A phenylalanine on a loop, next to a glycine that left room beside its ring, was the landmark of this site on a bacterial polymerase beta nucleotidyltransferase domain-containing protein. All structures and binding outcomes here were computed, not measured in a laboratory.

Target sequence: MKYGLKDKYLKEIIKVLNGYKEIDEAVLFGSRALGNYKNTSDIDIALKGKSVTNFLTASLKSKIEDESIIPYFFDFIAYDKLNHRDLMEHIDKYGIRIYKRDDN

Starting nanobody: QLQLQESGPGLVKPSETLSLTCTVSGGGSVDSIHLWGWIRQPPGKGLEWIGHILFGVITSYNPSLENRVTISVDTSKNQFSLKLSSVTAADTAVYYCARGDPYSDPPFDADVRGQGTLVTVSS

Predicted structure:
């Protein structure tokens, strides 16, 4: 169990992410990456990729919450579209990469 | 239908601490990816960004106020709070809580704002 998440949930997250060619990397951030999460805390994931759109992040949220065994809510953000340095620096400094596409 | 509502005393004595709470309802979580912030408008002046909090833990404050400002969250009540210490008459203003989009312009561009609450600093 890592970040308050069972290994089977992390594996399922990675499996879903790998189905999207737009996603180059995924970085867990927020309370679960900082270690101050609660049982009800969302899973916050930054998606890196030039083709990652806000529509894709919303679509992915719906897919994983509606179609997987994972009993948590997700916040996906498009890292390459962020405009707040404090958030980007948090992701860069404290974020934990959970996925990187192999066939770049 | 996201709604933000300010609450707290409308009158604060000089040198004391101004304390306000924002209740978030109709969707959204105060520990989410959004910026949860406070802005104010002194009488006859423009809007001033006070500060915001991300994920319940990452704070950013206006440098002119940072020595006196604390923003925190209460996830169990879906609320975030402002404390401004050592107030003077210059802190009299309409105070708004607000949500900011992480994709918007810095330091803070509200996409949803409360209706505001007047706080008067007076003896």
């Amino acid at each position: 169990m890592k970040y308050g998440l069972k290994d089977k949930y992390l594996k399922e997250i990675i499996k879903v992410l790998n189905g999207y060619k737009e996603i180059d990397e995924a970085v867990l951030f927020g309370s679960r990456a900082l270690g101050n999460y609660k049982n009800t805390s969302d899973i916050d994931i930054a998606l890196k990729g030039k083709s990652v759109t806000n529509f894709l992040t919303a679509s992915l949220k719906s897919k994983i919450e509606d179609e997987s065994i994972i009993p948590y809510f997700f916040d996906f953000i498009a890292y390459d579209k962020l405009n707040h340095r404090d958030l980007m620096e948090h992701i860069d400094k404290y974020g934990i990469r959970i996925y990187k596409r192999d066939d770049n | 239908q996201l709604q933000l509502q300010e609450s707290g005393p409308g009158l604060v004595k000089p040198s004391e601490t101004l304390s306000l709470t924002c209740t978030v309802s109709g969707g959204g979580s105060v520990d989410s990816i959004h910026l949860w912030g406070w802005i104010r408008q002194p009488p006859g002046k423009g809007l001033e960004w006070i500060g915001h909090i991300l994920f319940g833990v990452i704070t950013s404050y206006n440098p002119s106020l940072e020595n006196r400002v604390t923003i925190s969250v209460d996830t169990s009540k879906n609320q975030f709070s402002l404390k401004l210490s050592s107030v003077t008459a210059a802190d009299t203003a309409v105070y708004y809580c607000a949500r900011g989009d992480p994709y918007s312009d810095p330091p803070f561009d509200a996409d949803v704002r409360g209706q505001g609450t007047l706080v008067t600093v007076s003896s």

Numbering ran sequentially along each chain, not by an antibody scheme, and all substitutions were in the binder. Of its three binding loops, CDR1 initially met target Asp75, Ile77 and His84. CDR2 covered the landmark Phe29 and the target helix bearing Asp86, Leu87 and His90, while CDR3 lay along target Lys81 to His84.

## Candidate 1

His52Lys + Pro102Asp + Tyr103Gln replaced a histidine hydrogen-bonded to target Asp86, a lightly contacting proline, and a tyrosine lying against target Asn54, Ala78, Lys81 and Leu82. Given these substitutions, the candidate was expected to fall far short of the parent sequence in binding. It could not be placed reliably, perhaps because glutamine lacked the tyrosine's broad packing surface.

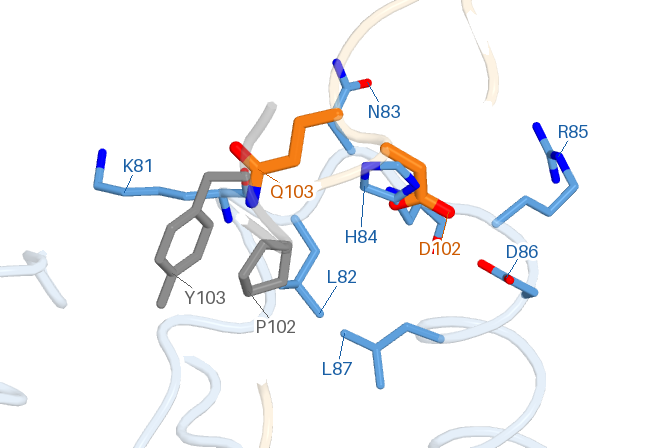
Tyr103Gln and Pro102Asp overlaid on the parent pose, with old side chains gray, new ones orange and target Lys81 to Leu87 blue. Throughout, dashed lines are the polar contacts of just the one model drawn; some don't hold up in repeat predictions, and the text doesn't count them.

## Candidate 2

Phe55Leu + Ile58His changed a ring resting on target Phe29, Gly30, Asp44 and Leu87, and an isoleucine against target His90. Set against the parent sequence, its predicted binding was superior, and both substitutions were kept. Leu55 had no stable contact, but His58 hydrogen-bonded to target Asp86, and binder Val57 settled against target Leu87 and His90. Gains along the helix may have outweighed the lost ring.

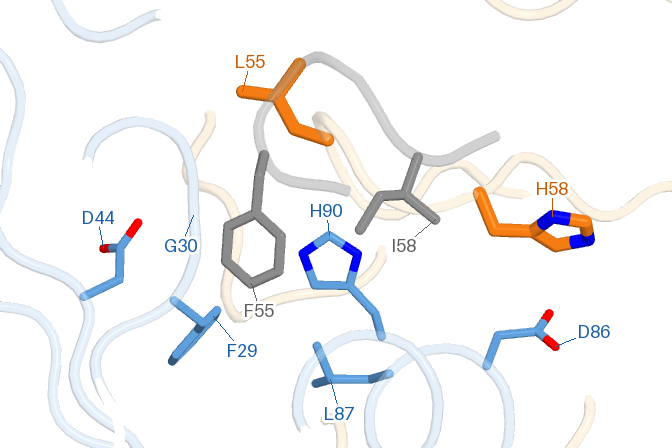
Phe55Leu and Ile58His with target Phe29, Asp86 and His90.

## Candidate 3

Val57Gln + His58Ile altered those new helix contacts. Of the two, parent sequence and candidate, the better predicted binder was the candidate, which became the parent. Gln57 only grazed target Leu34 and Asn36, Ile58 lay against target Asp86 and His90, and binder Leu55 gained target Phe29 and His90. Binder Asp31 also no longer sat near target Asp75, so better packing and less charge repulsion may both have helped.

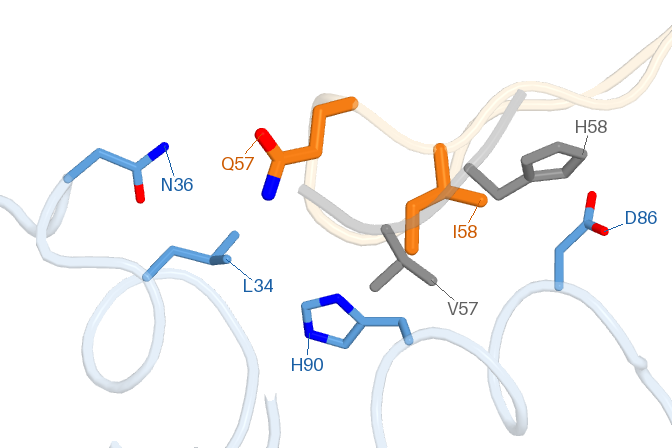
Val57Gln and His58Ile near target Leu34, Asn36, Asp86 and His90, with the parent overlaid on the new pose.

## Candidate 4

Asp31Leu + Leu35Phe replaced an aspartate with no lasting contact and a leucine against target His84. Built from the parent sequence, this was modelled as a much weaker binder. Leu31 remained unengaged, Phe35 still met target His84, and binder His52 joined it there. However, binder Pro102 and Ser104 lost backbone hydrogen bonds to the target's Asn83–His84 segment, a plausible cause.

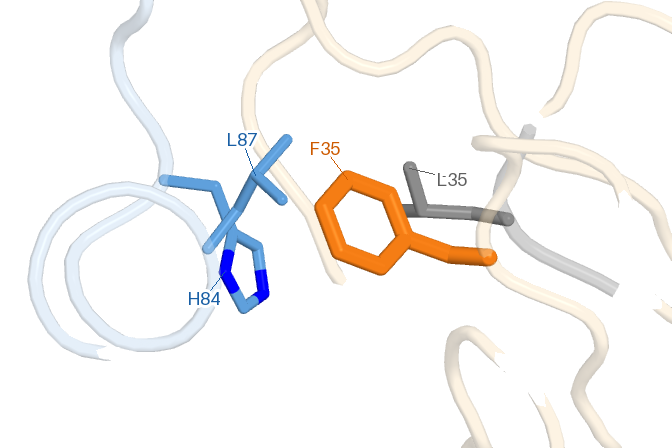
Leu35Phe with target His84 and Leu87.

## Candidate 5

Leu35Gln + Leu55Val changed the leucine on target His84 and the one on target Phe29, Gly30 and His90. The pair was predicted to weaken binding greatly. No dependable pose emerged, though a polar residue at 35 and a shorter one at 55 could each have eroded hydrophobic packing.

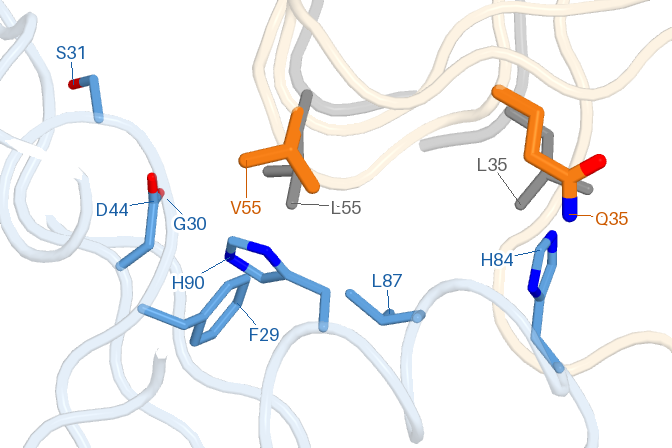
Leu55Val and Leu35Gln with target Phe29, His84 and His90.

## Candidate 6

Asp101Leu + Pro102Ser replaced an aspartate brushing target His84 and a proline whose backbone bonded to that of target Asn83. With these changes, binding was expected to fall well below the parent's. The arrangement was uncertain, but losing proline's rigidity may have loosened CDR3.

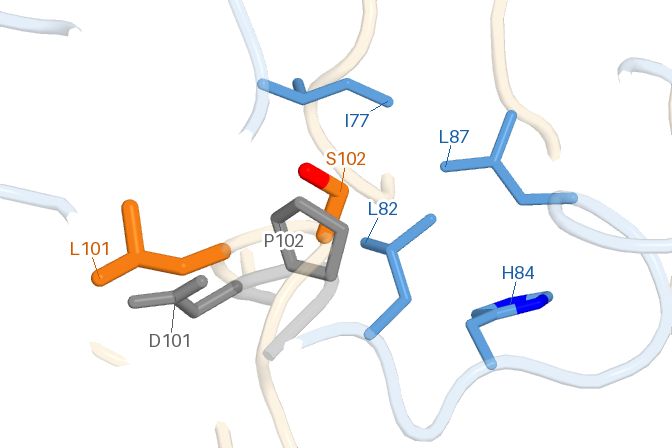
Pro102Ser and Asp101Leu with target Leu82, His84 and Leu87.

## Candidate 7

Asp31Leu + Leu35Phe + Leu55Phe changed the unengaged aspartate, the leucine on target His84, and the leucine on target Phe29, Gly30 and His90. Compared with the parent sequence, its computed binding was superior, and all three were carried forward.

Phe55 kept the leucine's partners, added target Leu34 and Leu87, and made a backbone hydrogen bond to target Asn36. Leu31 only skimmed the surface, while Phe35 stayed on target His84, now joined by binder Pro106 and Pro107. Only Leu55Phe separated this sequence from candidate 4, so it accounted for the reversal, probably because the larger ring filled the space between the target's loop and helix. Whether the other two substitutions helped remained unresolved.

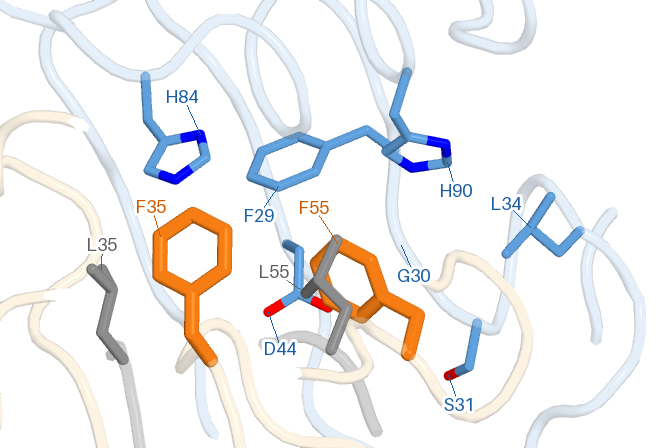
Leu55Phe and Leu35Phe with target Phe29, Leu34, His84 and His90.

## Candidate 8

Leu54Asn + Ile58Thr put polar groups where the binder met target Leu87 and His90, respectively. Between parent and candidate, the prediction strongly favored the parent. The candidate had no trustworthy pose, possibly because this helix face needed nonpolar cover.

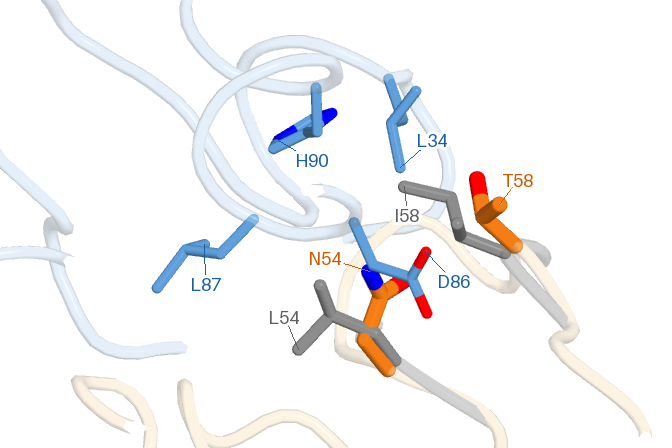
Leu54Asn and Ile58Thr overlaid on the parent pose near target Leu87 and His90.

## Candidate 9

Leu54Tyr + Pro107Tyr replaced the leucine on target Leu87 and a proline whose backbone bonded to target His84. The resulting candidate was a far weaker predicted binder than its parent. Tyr54 reached both target residues and hydrogen-bonded to the histidine, but Tyr107 found no steady partner. The pose shifted, perhaps to accommodate the bulk, and binder His52 lost its bond to target Asp86.

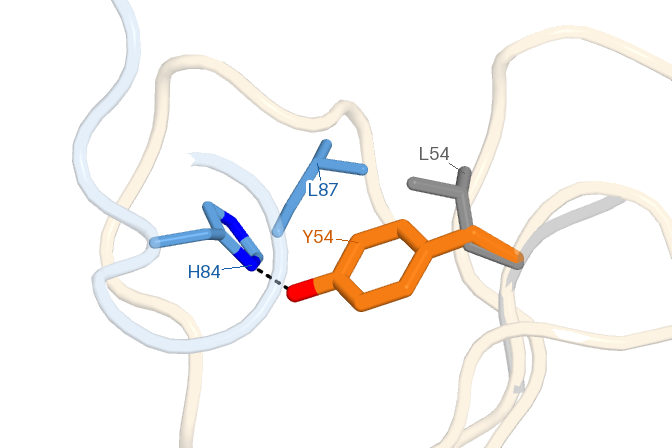
Leu54Tyr near target His84 and Leu87, with the parent overlaid on the new pose.

## Candidate 10

Gly56Asp + Pro102Ser changed marginal contacts: glycine near target Asn36, and proline near target Leu82 and Leu87. The substitutions were predicted to weaken binding sharply. No reliable pose offered an explanation, although glycine and proline often matter more for loop shape than for contact.

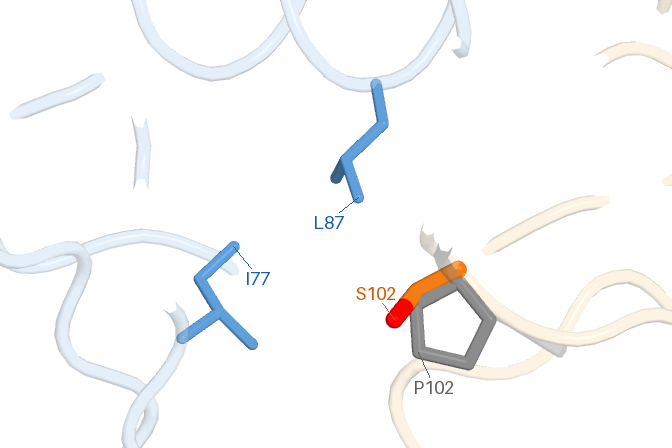
Pro102Ser with target Ile77 and Leu87.

## Candidate 11

Phe55Met + Ile58Pro + Tyr103Phe altered the ring on target Phe29, the isoleucine on target His90, and the tyrosine bonded to target Ala78's backbone. Given all three, binding was expected to trail the parent's by a wide margin. Placement was uncertain. The lost ring, proline's backbone constraint or the missing hydroxyl could each have contributed.

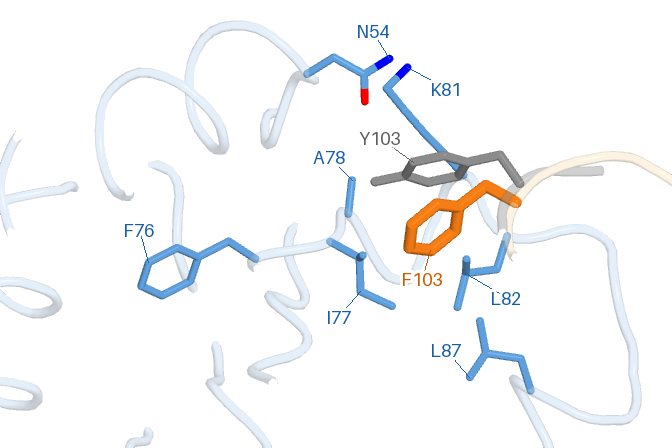
Tyr103Phe overlaid on the parent pose near target Ile77, Ala78, Lys81 and Leu82.

## Candidate 12

Ile58Asp + Pro106His replaced residues resting on target His90 and His84, respectively. Against the parent sequence, modelled binding was greatly inferior. Asp58 hydrogen-bonded to target His90, but His106 held no contact, and binder Ile33, Phe55 and Tyr103 each lost an interaction. The new bond apparently could not offset these losses.

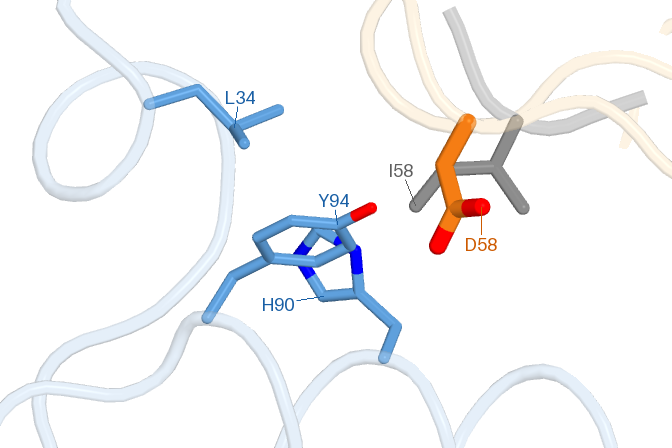
Ile58Asp with target Leu34, His90 and Tyr94.

## Candidate 13

Leu31Asp + Gln57Gly + Pro102Leu changed two lightly contacting residues and a glutamine that by now lay against target Leu34 and Asn36. Of the two sequences, the parent was much the better predicted binder. The candidate could not be positioned with confidence, and lost glutamine packing or altered loop shapes were only possible causes.

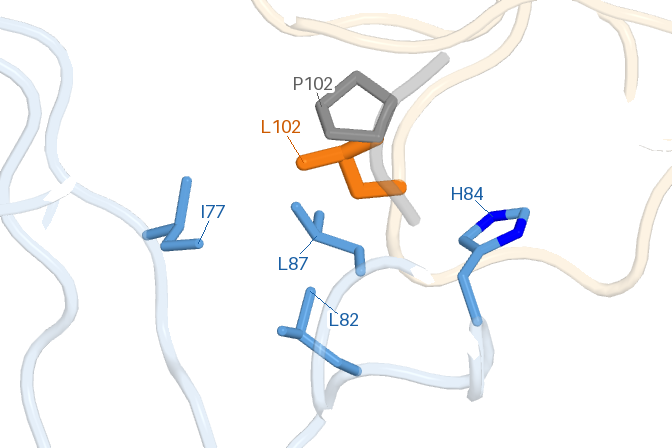
Pro102Leu with target Leu82, His84 and Leu87.

## Candidate 14

Phe55Met + Ser104Tyr replaced the ring spanning target Phe29 and His90, and a serine grazing target Asn83 and His84. Derived from the same parent, this was computed to be a much weaker binder. Met55 touched target Phe29, Gly30 and Asp44 but missed Leu34, Leu87 and His90, while Tyr104 added little. Narrower packing and lost hydrogen bonds to target Asp86 and Asn83 probably contributed.

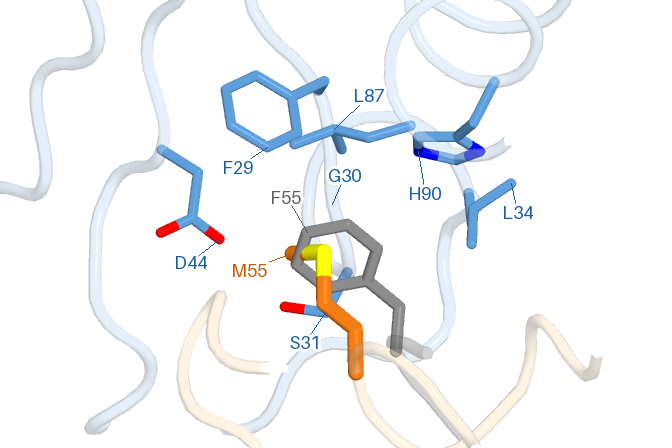
Phe55Met with target Phe29, Gly30, Asp44 and His90.

## Candidate 15

Ile33Leu + Leu54Pro changed an isoleucine against target Phe29, Asp75 and Ile77, and the leucine on target Leu87. Together they were predicted to weaken binding severely. No convincing pose resulted. Proline may have distorted CDR2, or leucine's different branching may have fitted poorly at 33.

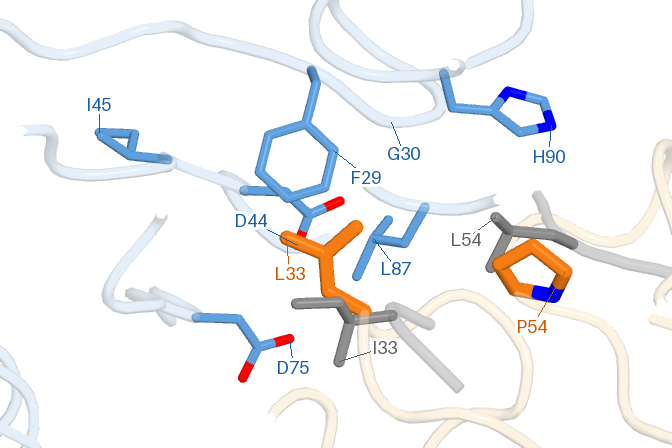
Ile33Leu and Leu54Pro with target Phe29, Asp75 and Leu87.

## Candidate 16

Phe35Asn + Pro106His replaced residues that both leaned on target His84. With this pair, the candidate was expected to fall short of its parent, though less drastically than the other rejected candidates. His106 had no stable partner, and binder Asp105 and Pro107 lost hydrogen bonds. New bonds to target His84, from Asn35 and the binder's Pro102 backbone, may have partly compensated.

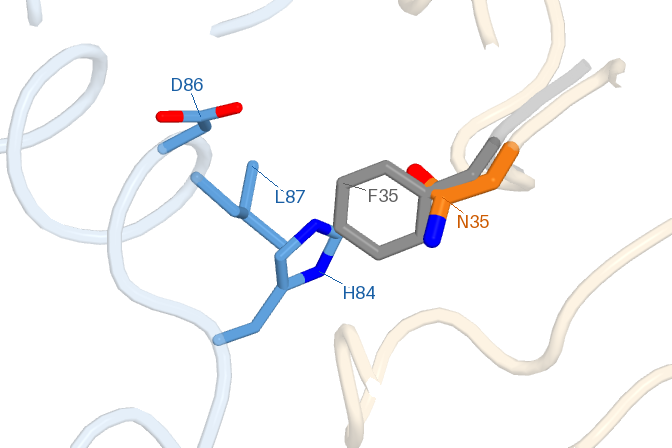
Phe35Asn with target His84, Asp86 and Leu87.

## Candidate 17

Phe55Met + Pro102Tyr changed the ring on target Phe29 and the proline skimming target Leu82 and Leu87. Beside the parent sequence, its predicted binding was far inferior. Its contacts could not be established. Every candidate carrying Met55 or lacking Pro102 had fared poorly, suggesting roles for ring packing and loop rigidity, but neither change was tested alone.

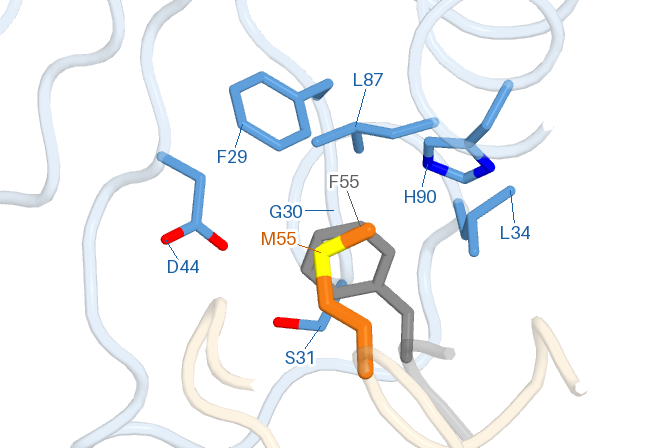
Phe55Met with target Phe29, Leu34, Leu87 and His90.

## Candidate 18

Phe55Tyr + Ser104Asn + Pro106Thr altered that same ring, the serine near target Asn83 and His84, and the proline against target His84. Of parent and candidate, the parent was predicted to bind far better. Tyr55 retained most ring contacts and hydrogen-bonded to target Asp44, but Asn104 hardly engaged and Thr106 made no lasting contact. Binder Tyr103, Asp105 and Pro107 lost bonds to target Asn83 or His84, making CDR3 the likelier source of the decline.

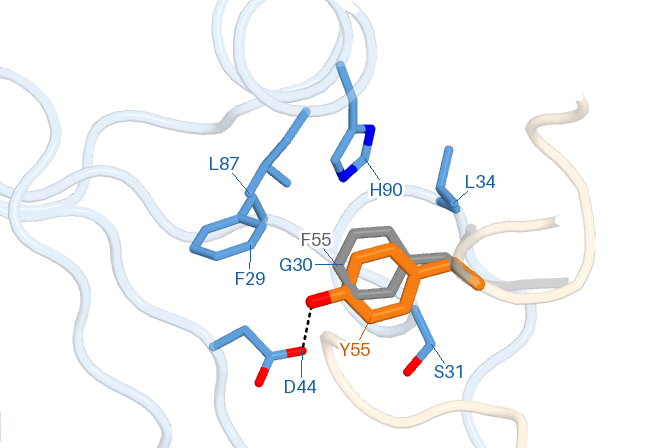
Phe55Tyr with target Phe29, Asp44 and His90.

## What the predictions favored

Candidate 7 was the best overall, with a confidently modelled interface and far better predicted binding than the start. It carried Asp31Leu + Leu35Phe + Val57Gln, positions 55 and 58 having returned to their original residues.

Final sequence: QLQLQESGPGLVKPSETLSLTCTVSGGGSVLSIHFWGWIRQPPGKGLEWIGHILFGQITSYNPSLENRVTISVDTSKNQFSLKLSSVTAADTAVYYCARGDPYSDPPFDADVRGQGTLVTVSS

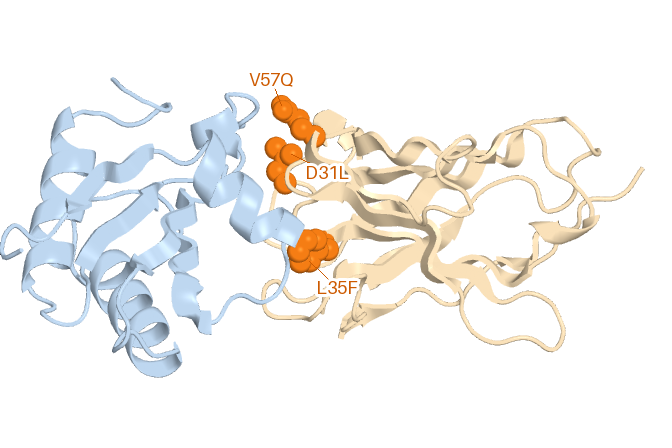
The final complex, with the target pale blue, the binder pale orange and side chains differing from the start as orange spheres.

The predictions favored a hydrophobic center: binder Phe55 and Ile33 around target Phe29, with binder Leu54 and Ile58 on target Leu87 and His90. Leucine at 55 and histidine at 58 served in earlier parents, but phenylalanine outdid leucine at 55 once Leu31 and Phe35 were present. Around this center, binder Gln57 met target Leu34 and Asn36, and binder His52 supplied a hydrogen bond to target Asp86.

They also favored a close hold on the target's Asn83–His84 loop, through packing from binder Phe35 and Pro106 and hydrogen bonds from binder Tyr103, Asp105 and Pro107. The changes to avoid, all judged in combination, were replacing CDR3 prolines, adding prolines to CDR2, methionine at 55, and small polar residues at 35, 54 or 58. A new side-chain hydrogen bond repeatedly failed to improve predicted binding when established contacts were lost elsewhere.